Minibinder design against sirohydrochlorin cobaltochelatase

The binder covers a mixed surface on sirohydrochlorin cobaltochelatase from Methanobacteriales: a helical stretch bearing histidines, an aspartate and small hydrophobic side chains, together with loops that present methionine, arginines and acidic residues. All structures and outcomes here come from a structural model, so they are plausible predictions that no measurement has verified.

Target sequence (possibly one domain of the protein): MDSNSNQKPKIGVLLVGHGSRLPYGEEVINGIADIYRQEADHPVAVGFMNMSRPSIPEAINELAAMGVEKIIVTPVFLAHGVHTKHDIPHILGLDNGAEGHHHHEHEHEHEEFEFDGEIVYTEPLGADPRIAEIIRDRVKSAI

Starting minibinder, 90 residues: SRVLGREATAAEVPLLTREERYVLFLREMRKQARYALRYLKGAKSEEEKAQIVYEKAQTMREFADFYEMEEEFPAVAGYYMAEVERRLRQ

Modelled complex:
Amino acid sequence: MDSNSNQKPKIGVLLVGHGSRLPYGEEVINGIADIYRQEADHPVAVGFMNMSRPSIPEAINELAAMGVEKIIVTPVFLAHGVHTKHDIPHILGLDNGAEGHHHHEHEHEHEEFEFDGEIVYTEPLGADPRIAEIIRDRVKSAI
Amino acid sequence: SRVLGREATAAEVPLLTREERYVLFLREMRKQARYALRYLKGAKSEEEKAQIVYEKAQTMREFADFYEMEEEFPAVAGYYMAEVERRLRQ
């Protein structure tokens, strides 16, 4: 056994944004990623669900090409909705509720990725005190 | 003149003709309808079903704005969501 009793897989992180017609949302997600990278000791990619590039599959392929064995996918959304509960898991191939009760359509509705490792999908940001602190600062600036 | 085999980027949309935007818009509506059907078949409650329909309609509207197809949106979205409803009854 090495000094770490659990050998951890080489990980990559995928931050997922919604995507939008205008660049403002894309710039925010990329900015968050840049901030996170300052403290991360693993690769960090950005992927967009719609409209913006890279797409989620493109970003997974980028991480895979770096030799990661595990990809942790974090949706940069405040709360759950159809996008976080259905769309993103579907794109990731994590539709675990589909025990053959729906017809398997052999048409692919989206781009695909090539990655044989583990994909872990986290919760969205949620009601976090740090978000409330940001709100407080914005309110104070306007008083 | 040639339609992309994929979703256009924001930088690409101004370079497309109206006809090319319409084809890509229809392709996206078909995709979103297939997603809606898949999710509705697995939904556990009427509340979940209503949320799926609502959010998919919003996504369809976002793509209408993206491809500059706002005039076409009501008829096209109506057609595809009616098709979803029909397939749920089969």
């Amino acid at each position: 056994m090495d000094s770490n009793s659990n050998q951890k897989p080489k990980i990559g992180v995928l931050l997922v944004g919604h995507g939008s017609r205008l660049p403002y949302g894309e710039e925010v997600i990329n900015g968050i990623a840049d901030i996170y990278r300052q403290e991360a000791d693993h690769p960090v990619a950005v992927g967009f669900m719609n409209m913006s590039r890279p797409s989620i599959p493109e970003a997974i392929n980028e991480l895979a090409a770096m030799g990661v064995e595990k990809i942790i996918v974090t949706p940069v959304f405040l709360a759950h909705g159809v996008h976080t509960k259905h769309d993103i898991p579907h794109i990731l191939g994590l539709d675990n509720g589909a025990e053959g009760h729906h017809h398997h359509e052999h048409e692919h509705e989206h781009e695909e990725f090539e990655f044989d490792g583990e994909i872990v999908y986290t919760e969205p940001l949620g009601a976090d005190p740090r978000i409330a602190e940001i709100i407080r600062d914005r309110v104070k600036s306007a008083i | 003149s040639r339609v992309l085999g994929r979703e256009a980027t924001a930088a690409e949309v101004p370079l497309l003709t109206r006809e090319e935007r319409y084809v890509l818009f229809l392709r996206e509506m078909r995709k979103q309808a297939r997603y809606a059907l898949r999710y509705l078949k697995g939904a556990k409650s009427e509340e979940e079903k209503a949320q799926i329909v609502y959010e998919k309609a919003q996504t369809m509207r976002e793509f209408a704005d993206f491809y500059e197809m706002e005039e076409e949106f009501p008829a096209v979205a109506g057609y595809y969501m009616a098709e979803v409803e029909r397939r749920l009854r089969q």

Each round edits the incumbent, the best binder design so far, and is compared with it.

Round 1. E62L replaces a glutamate in the binder's third helix that only grazes target His18 and Met51. The variant is expected to be a much weaker binder and is dropped. The model cannot place it reliably on the target, a result that such light original contacts do not explain.

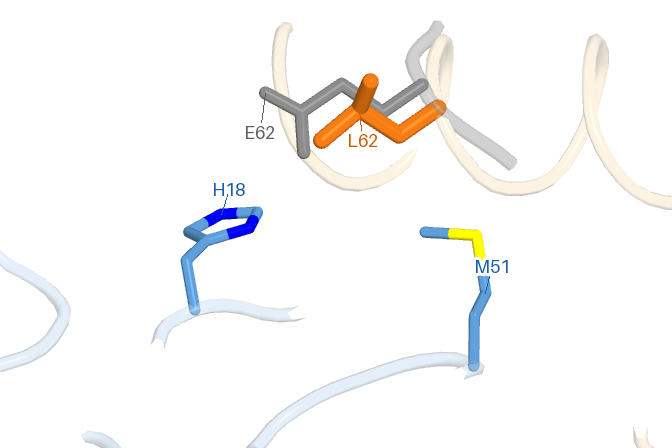
E62L beside target His18 and Met51, with the old side chain gray, the new one orange and target residues blue. The close-ups each come from a single predicted structure, whose polar contacts are dashed; some don't hold up in repeat predictions, and the text doesn't count them.

Round 2. A8G/R38L changes a loop alanine that brushes target Met51, and a second-helix arginine that packs and hydrogen-bonds with target His90 and forms a salt bridge to Asp95. A much weaker binder is expected, so the incumbent stays. No dependable pose emerges. Leucine cannot supply arginine's polar bonds, though a loop loosened by glycine could also be responsible.

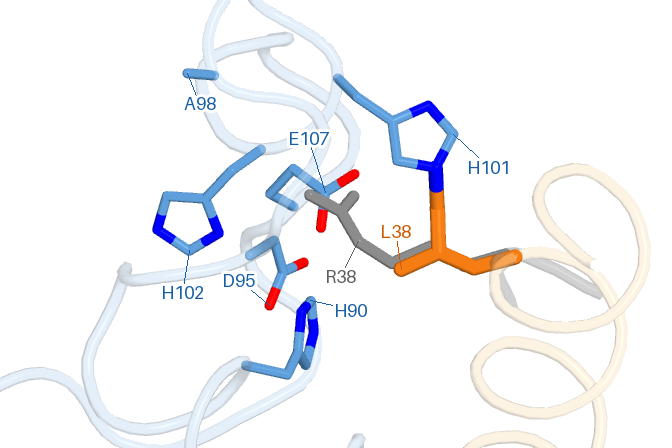
R38L with target His90, Asp95 and nearby residues.

Round 3. E7K reverses the charge of a binder loop residue that rests on target Asn50 and hydrogen-bonds to the Met51 backbone, while its own backbone bonds to Arg53. This design is expected to bind far more weakly and is set aside. Its placement is uncertain; a positive charge may be unwelcome so near target Arg53.

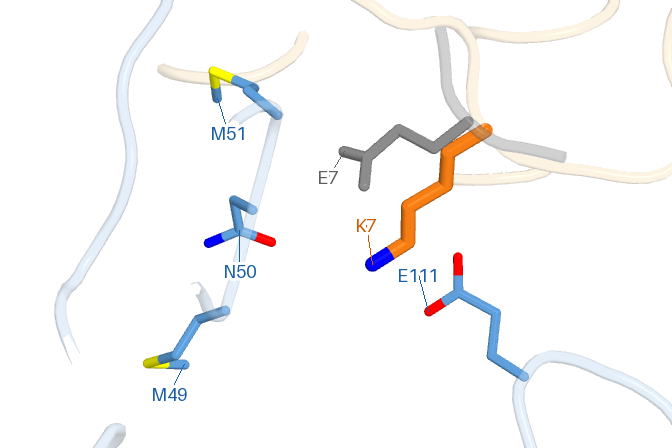
E7K with target Met49, Asn50, Met51 and Glu111.

Round 4. R6H/Q51D alters a loop arginine lying near the like-charged target Arg53, and a third-helix glutamine that skims target Val82. The pair is expected to make a much weaker binder, and neither edit is kept. The model finds no settled arrangement. Removing an apparent repulsion is not enough here, and the contacts do not identify which edit does the harm.

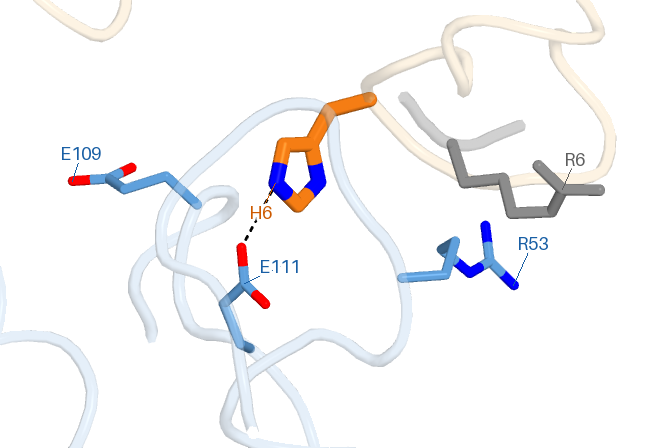
R6H with target Arg53, Glu109 and Glu111.

Round 5. A8Q/F66L enlarges the alanine at the edge of target Met51 and replaces a third-helix phenylalanine that lies against target Arg21 and Met51. The incumbent holds, as the variant is expected to be a far weaker binder. It has no trustworthy pose. Branched leucine may fit poorly, or the loop may need its alanine; the two effects cannot be separated.

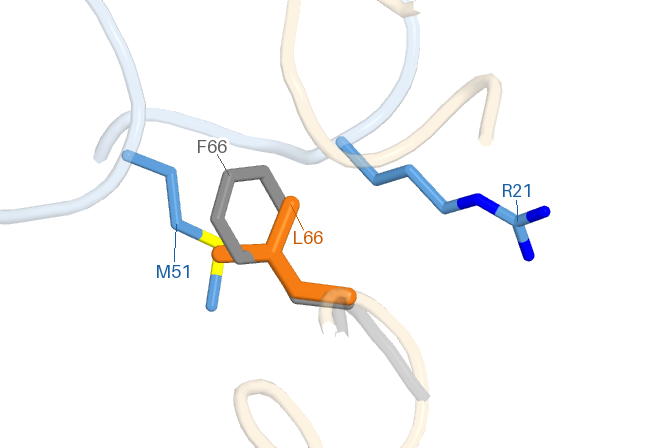
F66L laid onto the incumbent's pose, with target Arg21 and Met51.

Round 6. Y39S shortens a second-helix tyrosine that packs against target Val82, His86 and Asp87 and hydrogen-bonds to Asp87. Much weaker binding is expected, and the tyrosine stays. The complex can no longer be modelled with confidence. Serine retains a hydroxyl, but probably lacks both the reach for that bond and the bulk to cover the target helix.

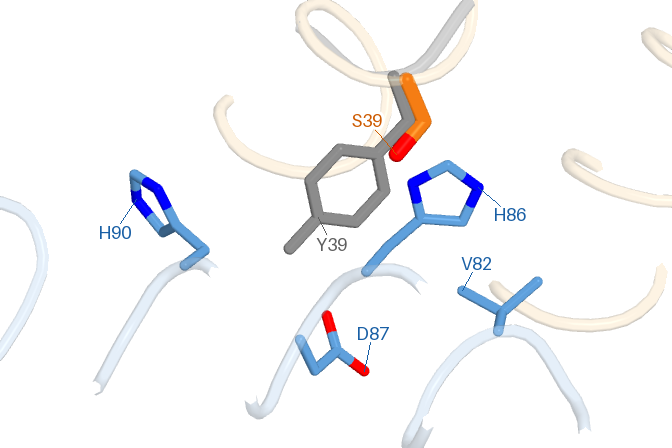
Y39S laid onto the incumbent's pose, with target Val82, His86, Asp87 and History-free neighbour His90.

Round 7. F63Y adds a hydroxyl to a third-helix ring that sits on target Asn50 and Met51. The result is expected to be a much weaker binder and is discarded. No reliable pose is found, suggesting that this spot has little room for an extra polar group or no partner for it.

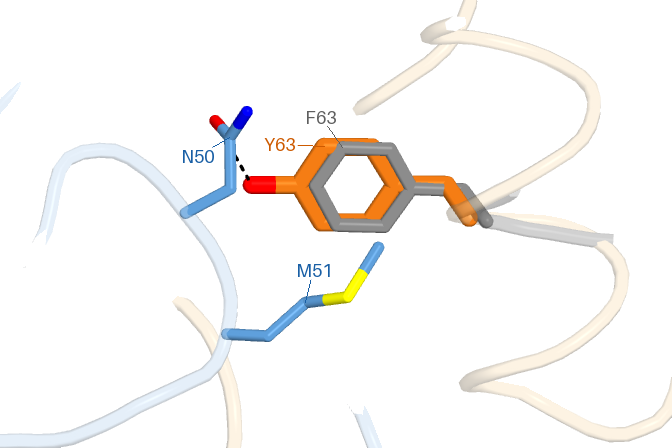
F63Y with target Asn50 and Met51.

Round 8. Y35D/Y39N replaces two second-helix tyrosines: Tyr35 lies against target His90, Glu109 and His110, and Tyr39 against target Val82, His86 and Asp87. This variant is expected to be a weaker binder, so the incumbent stands. Its position on the target is unresolved. Losing both rings probably costs packing, and the new aspartate faces an already acidic surface.

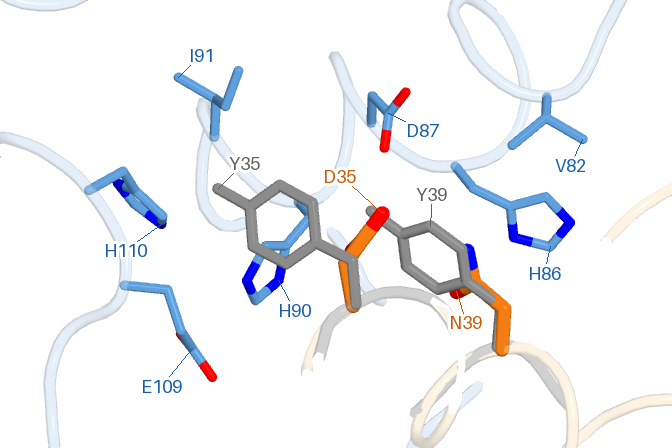
Y35D/Y39N laid onto the incumbent's pose, with target Val82, His86, Asp87, His90, Glu109 and His110.

Round 9. F66M puts methionine in place of the phenylalanine on target Arg21 and Met51. The design is expected to be a stronger binder and becomes the incumbent. Met66 packs on target Met51, as binder Thr9 now does too. Binder Ala10 settles against target Arg21 and makes a backbone-to-backbone hydrogen bond with Met51, while binder Glu7 loses its bond to that residue. A flexible, unbranched side chain may let these segments nestle together in a way that phenylalanine and leucine do not.

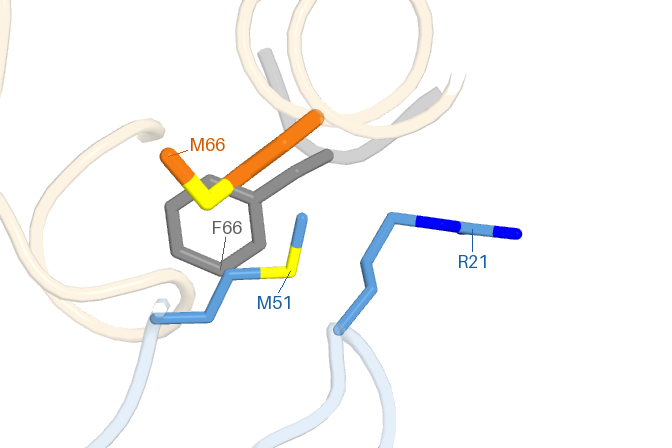
F66M with target Arg21 and Met51.

Round 10. F63E exchanges the ring on target Asn50 and Met51 for a carboxylate. The expectation is a far weaker binder, and the edit is dropped. The model gives no convincing pose. Taken with round 7, this suggests that the position needs a nonpolar side chain against the target methionine.

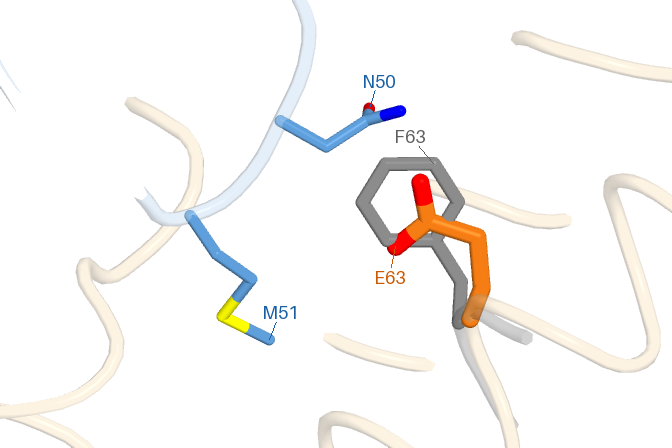
F63E with target Asn50 and Met51.

Round 11. R6K/R27D changes the loop arginine, which now packs against target Arg53 despite their like charges, and a second-helix arginine just touching target Glu109. Together the edits are expected to give a much weaker binder, and both are rejected. The binding geometry is uncertain. Aspartate may repel Glu109, although the loss of binder Arg6, shared with round 4, could also matter.

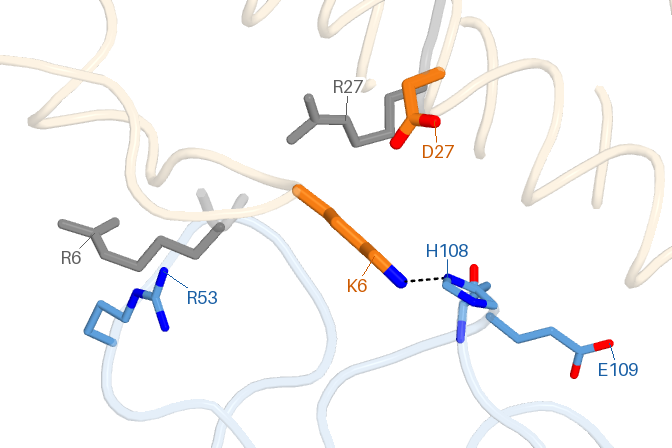
R6K/R27D with target Arg53, His108 and Glu109.

Round 12. Y35W enlarges a ring that, in the incumbent, packs only on target His90. A stronger binder is expected, and the edit is carried forward. Trp35 spreads across target Asp87, His90, Ile91 and His110, and binder Tyr39 gains a hydrogen bond to the Asp87 backbone. The broader indole probably fills space that tyrosine leaves open.

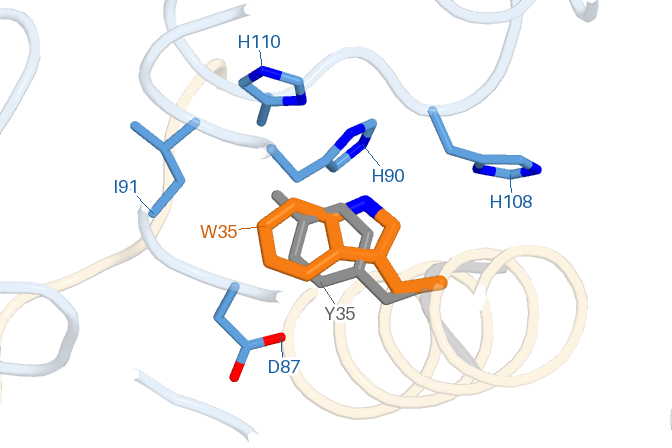
Y35W with target Asp87, His90, Ile91, His108 and His110.

Round 13. W35R swaps that tryptophan, lying on target Asp87, His90, Ile91 and His110, for arginine. The variant is expected to be about as strong a binder as the incumbent, which remains in place. Arg35 still packs on target His90 and forms salt bridges with Asp87 and Glu109. Binder Tyr39 loses its bond to the Asp87 backbone, and binder Glu7 comes near the like-charged target Glu111. Charge pairing seems to make up for the lost packing.

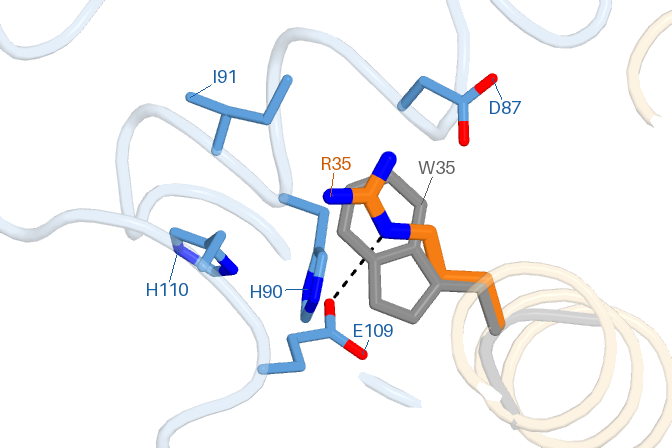
W35R with target Asp87, His90, Ile91, Glu109 and His110.

Round 14. A10I/R34Y alters the first-helix alanine that touches target Arg21 and shares a backbone bond with Met51, plus a second-helix arginine that packs and forms a salt bridge with target Glu107. This combination is expected to be a much weaker binder and goes no further. It cannot be placed with any certainty. Tyrosine gives up the charge pair, and isoleucine may crowd the close backbone contact; either could be the cause.

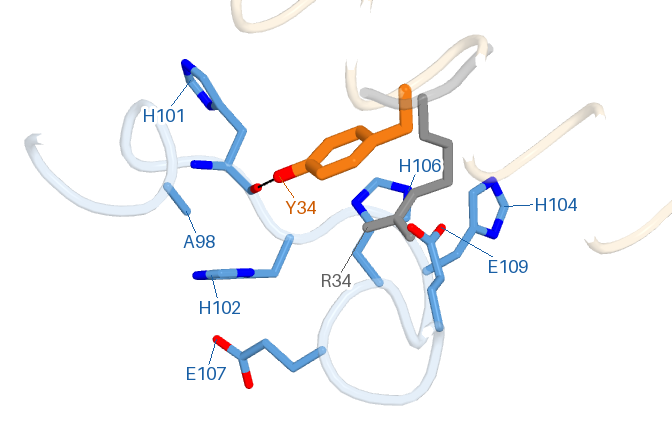
R34Y with target Glu107, Glu109 and neighbouring histidines.

Round 15. R34K/E55H replaces the arginine paired with target Glu107, and a third-helix glutamate that rests on target Gly81 and Val82 and hydrogen-bonds to the Val82 backbone. Binding is expected to be far weaker, leaving the incumbent unchanged. No credible pose results. Lysine preserves the charge, so the loss may reflect arginine's particular shape, the removal of glutamate's backbone bond, or both.

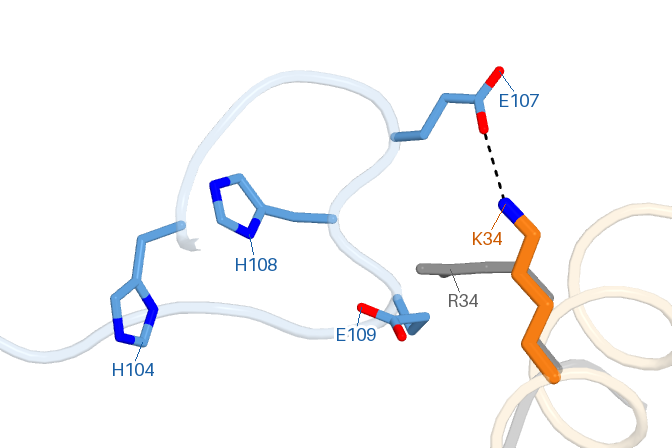
R34K with target His104, Glu107, His108 and Glu109.

Round 16. T59H changes a third-helix threonine in light contact with target Asn50 and His83. The design is expected to be a much weaker binder and is not kept. Yet His59 hydrogen-bonds to target Asn50 and packs on His83, binder Glu7 also bonds to Asn50, and binder Lys56 meets target Val82. Binder Thr9 leaves target Ser52, and binder Tyr39 loses its bond to the Asp87 backbone. These shifts do not clearly explain so large a drop.

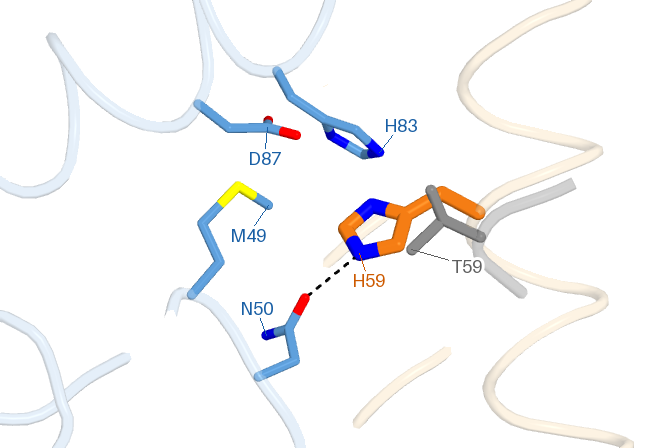
T59H with target Met49, Asn50, His83 and Asp87.

Round 17. G42S/E62W changes a second-helix glycine with no steady target contact, and the glutamate that grazes target His18 and Met51. The variant is expected to be a stronger binder and takes over as incumbent with both edits. Ser42 just brushes target Ala98, while Trp62 packs on target His18, Asn50 and Met51. Binder Glu7 packs on Asn50 and Met51 and regains its bond to the Met51 backbone; the contacts lost are binder Thr9 with target Ser52 and binder Tyr39 with the Asp87 backbone. A broad ring may bridge the target loops where leucine could not, but neither edit is tested alone.

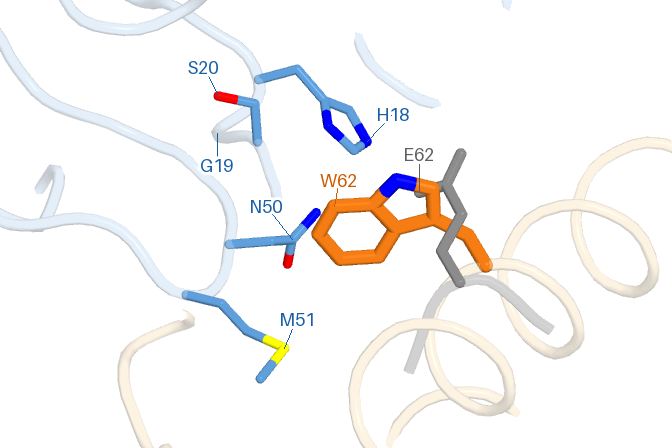
E62W with target His18, Gly19, Ser20, Asn50 and Met51.

Round 18. E48H replaces a third-helix glutamate that lightly touches target His86. A far weaker binder is expected, so the glutamate stays. His48 does form a hydrogen bond with target His86, and the contacts leave the decline unexplained.

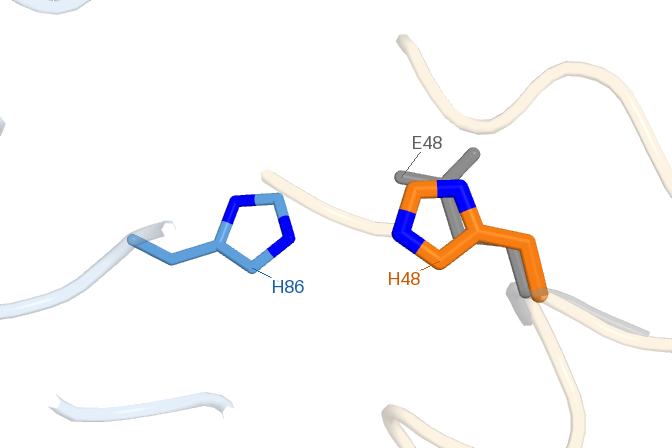
E48H with target His86.

Round 19. R34H/Y39R removes the arginine that now pairs with target Glu107 and Glu109, and the tyrosine that covers target Val82, His86, Asp87 and His90 while hydrogen-bonding to Asp87 and the His86 backbone. The variant is expected to be a much weaker binder and is dropped. The model cannot settle on a pose. Histidine is short and mostly neutral, a poor substitute in salt bridges, and arginine probably cannot reproduce the ring's fit; their separate effects are unknown.

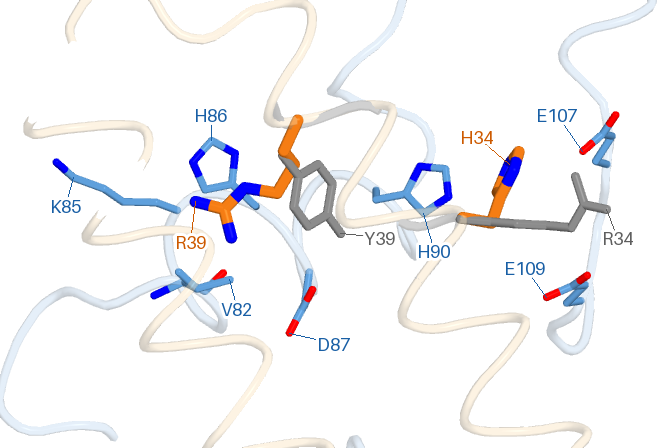
R34H/Y39R laid onto the incumbent's pose, with target Val82, His86, Asp87, His90, Glu107 and Glu109.

The best design overall comes from round 17 and carries Y35W/G42S/E62W/F66M. It has a confidently modelled interface and is expected to be a much stronger binder than the starting design.

Final sequence: SRVLGREATAAEVPLLTREERYVLFLREMRKQARWALRYLKSAKSEEEKAQIVYEKAQTMRWFADMYEMEEEFPAVAGYYMAEVERRLRQ

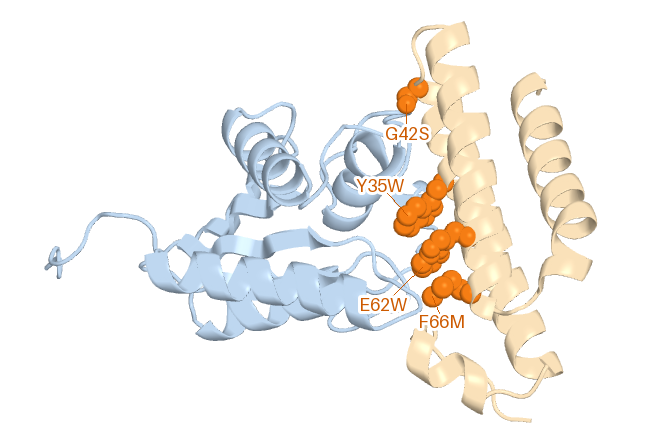
The final complex, with the target pale blue, the binder pale orange and side chains that differ from the start as orange spheres.

Around target Met51, the predictions favor close, largely nonpolar packing: binder Phe63, a flexible Met66 and, with the caveat that it arrives alongside Ser42, Trp62. Binder Glu7 and Ala10 add hydrogen bonds to the Met51 backbone. Against the target helix from Val82 to Ile91, they favor Tyr39 for both its ring and its hydroxyl, and a large side chain at binder position 35, either tryptophan for coverage or arginine for charge pairing.

Binder Arg34 and Arg38 meet the acidic target residues Glu107, Glu109 and Asp95, and binder Glu55 bonds to the target Val82 backbone. These look worth retaining, though each is only edited in combination.

The predictions argue against polar groups at binder position 63, a small side chain at 39, lysine at 7, leucine at 62 and histidine at 48 or 59. Those histidines show that an added hydrogen bond can accompany much weaker predicted binding. The modelled gains come with fuller or better-fitting packing around target Met51 and His90, with the surrounding salt bridges left intact.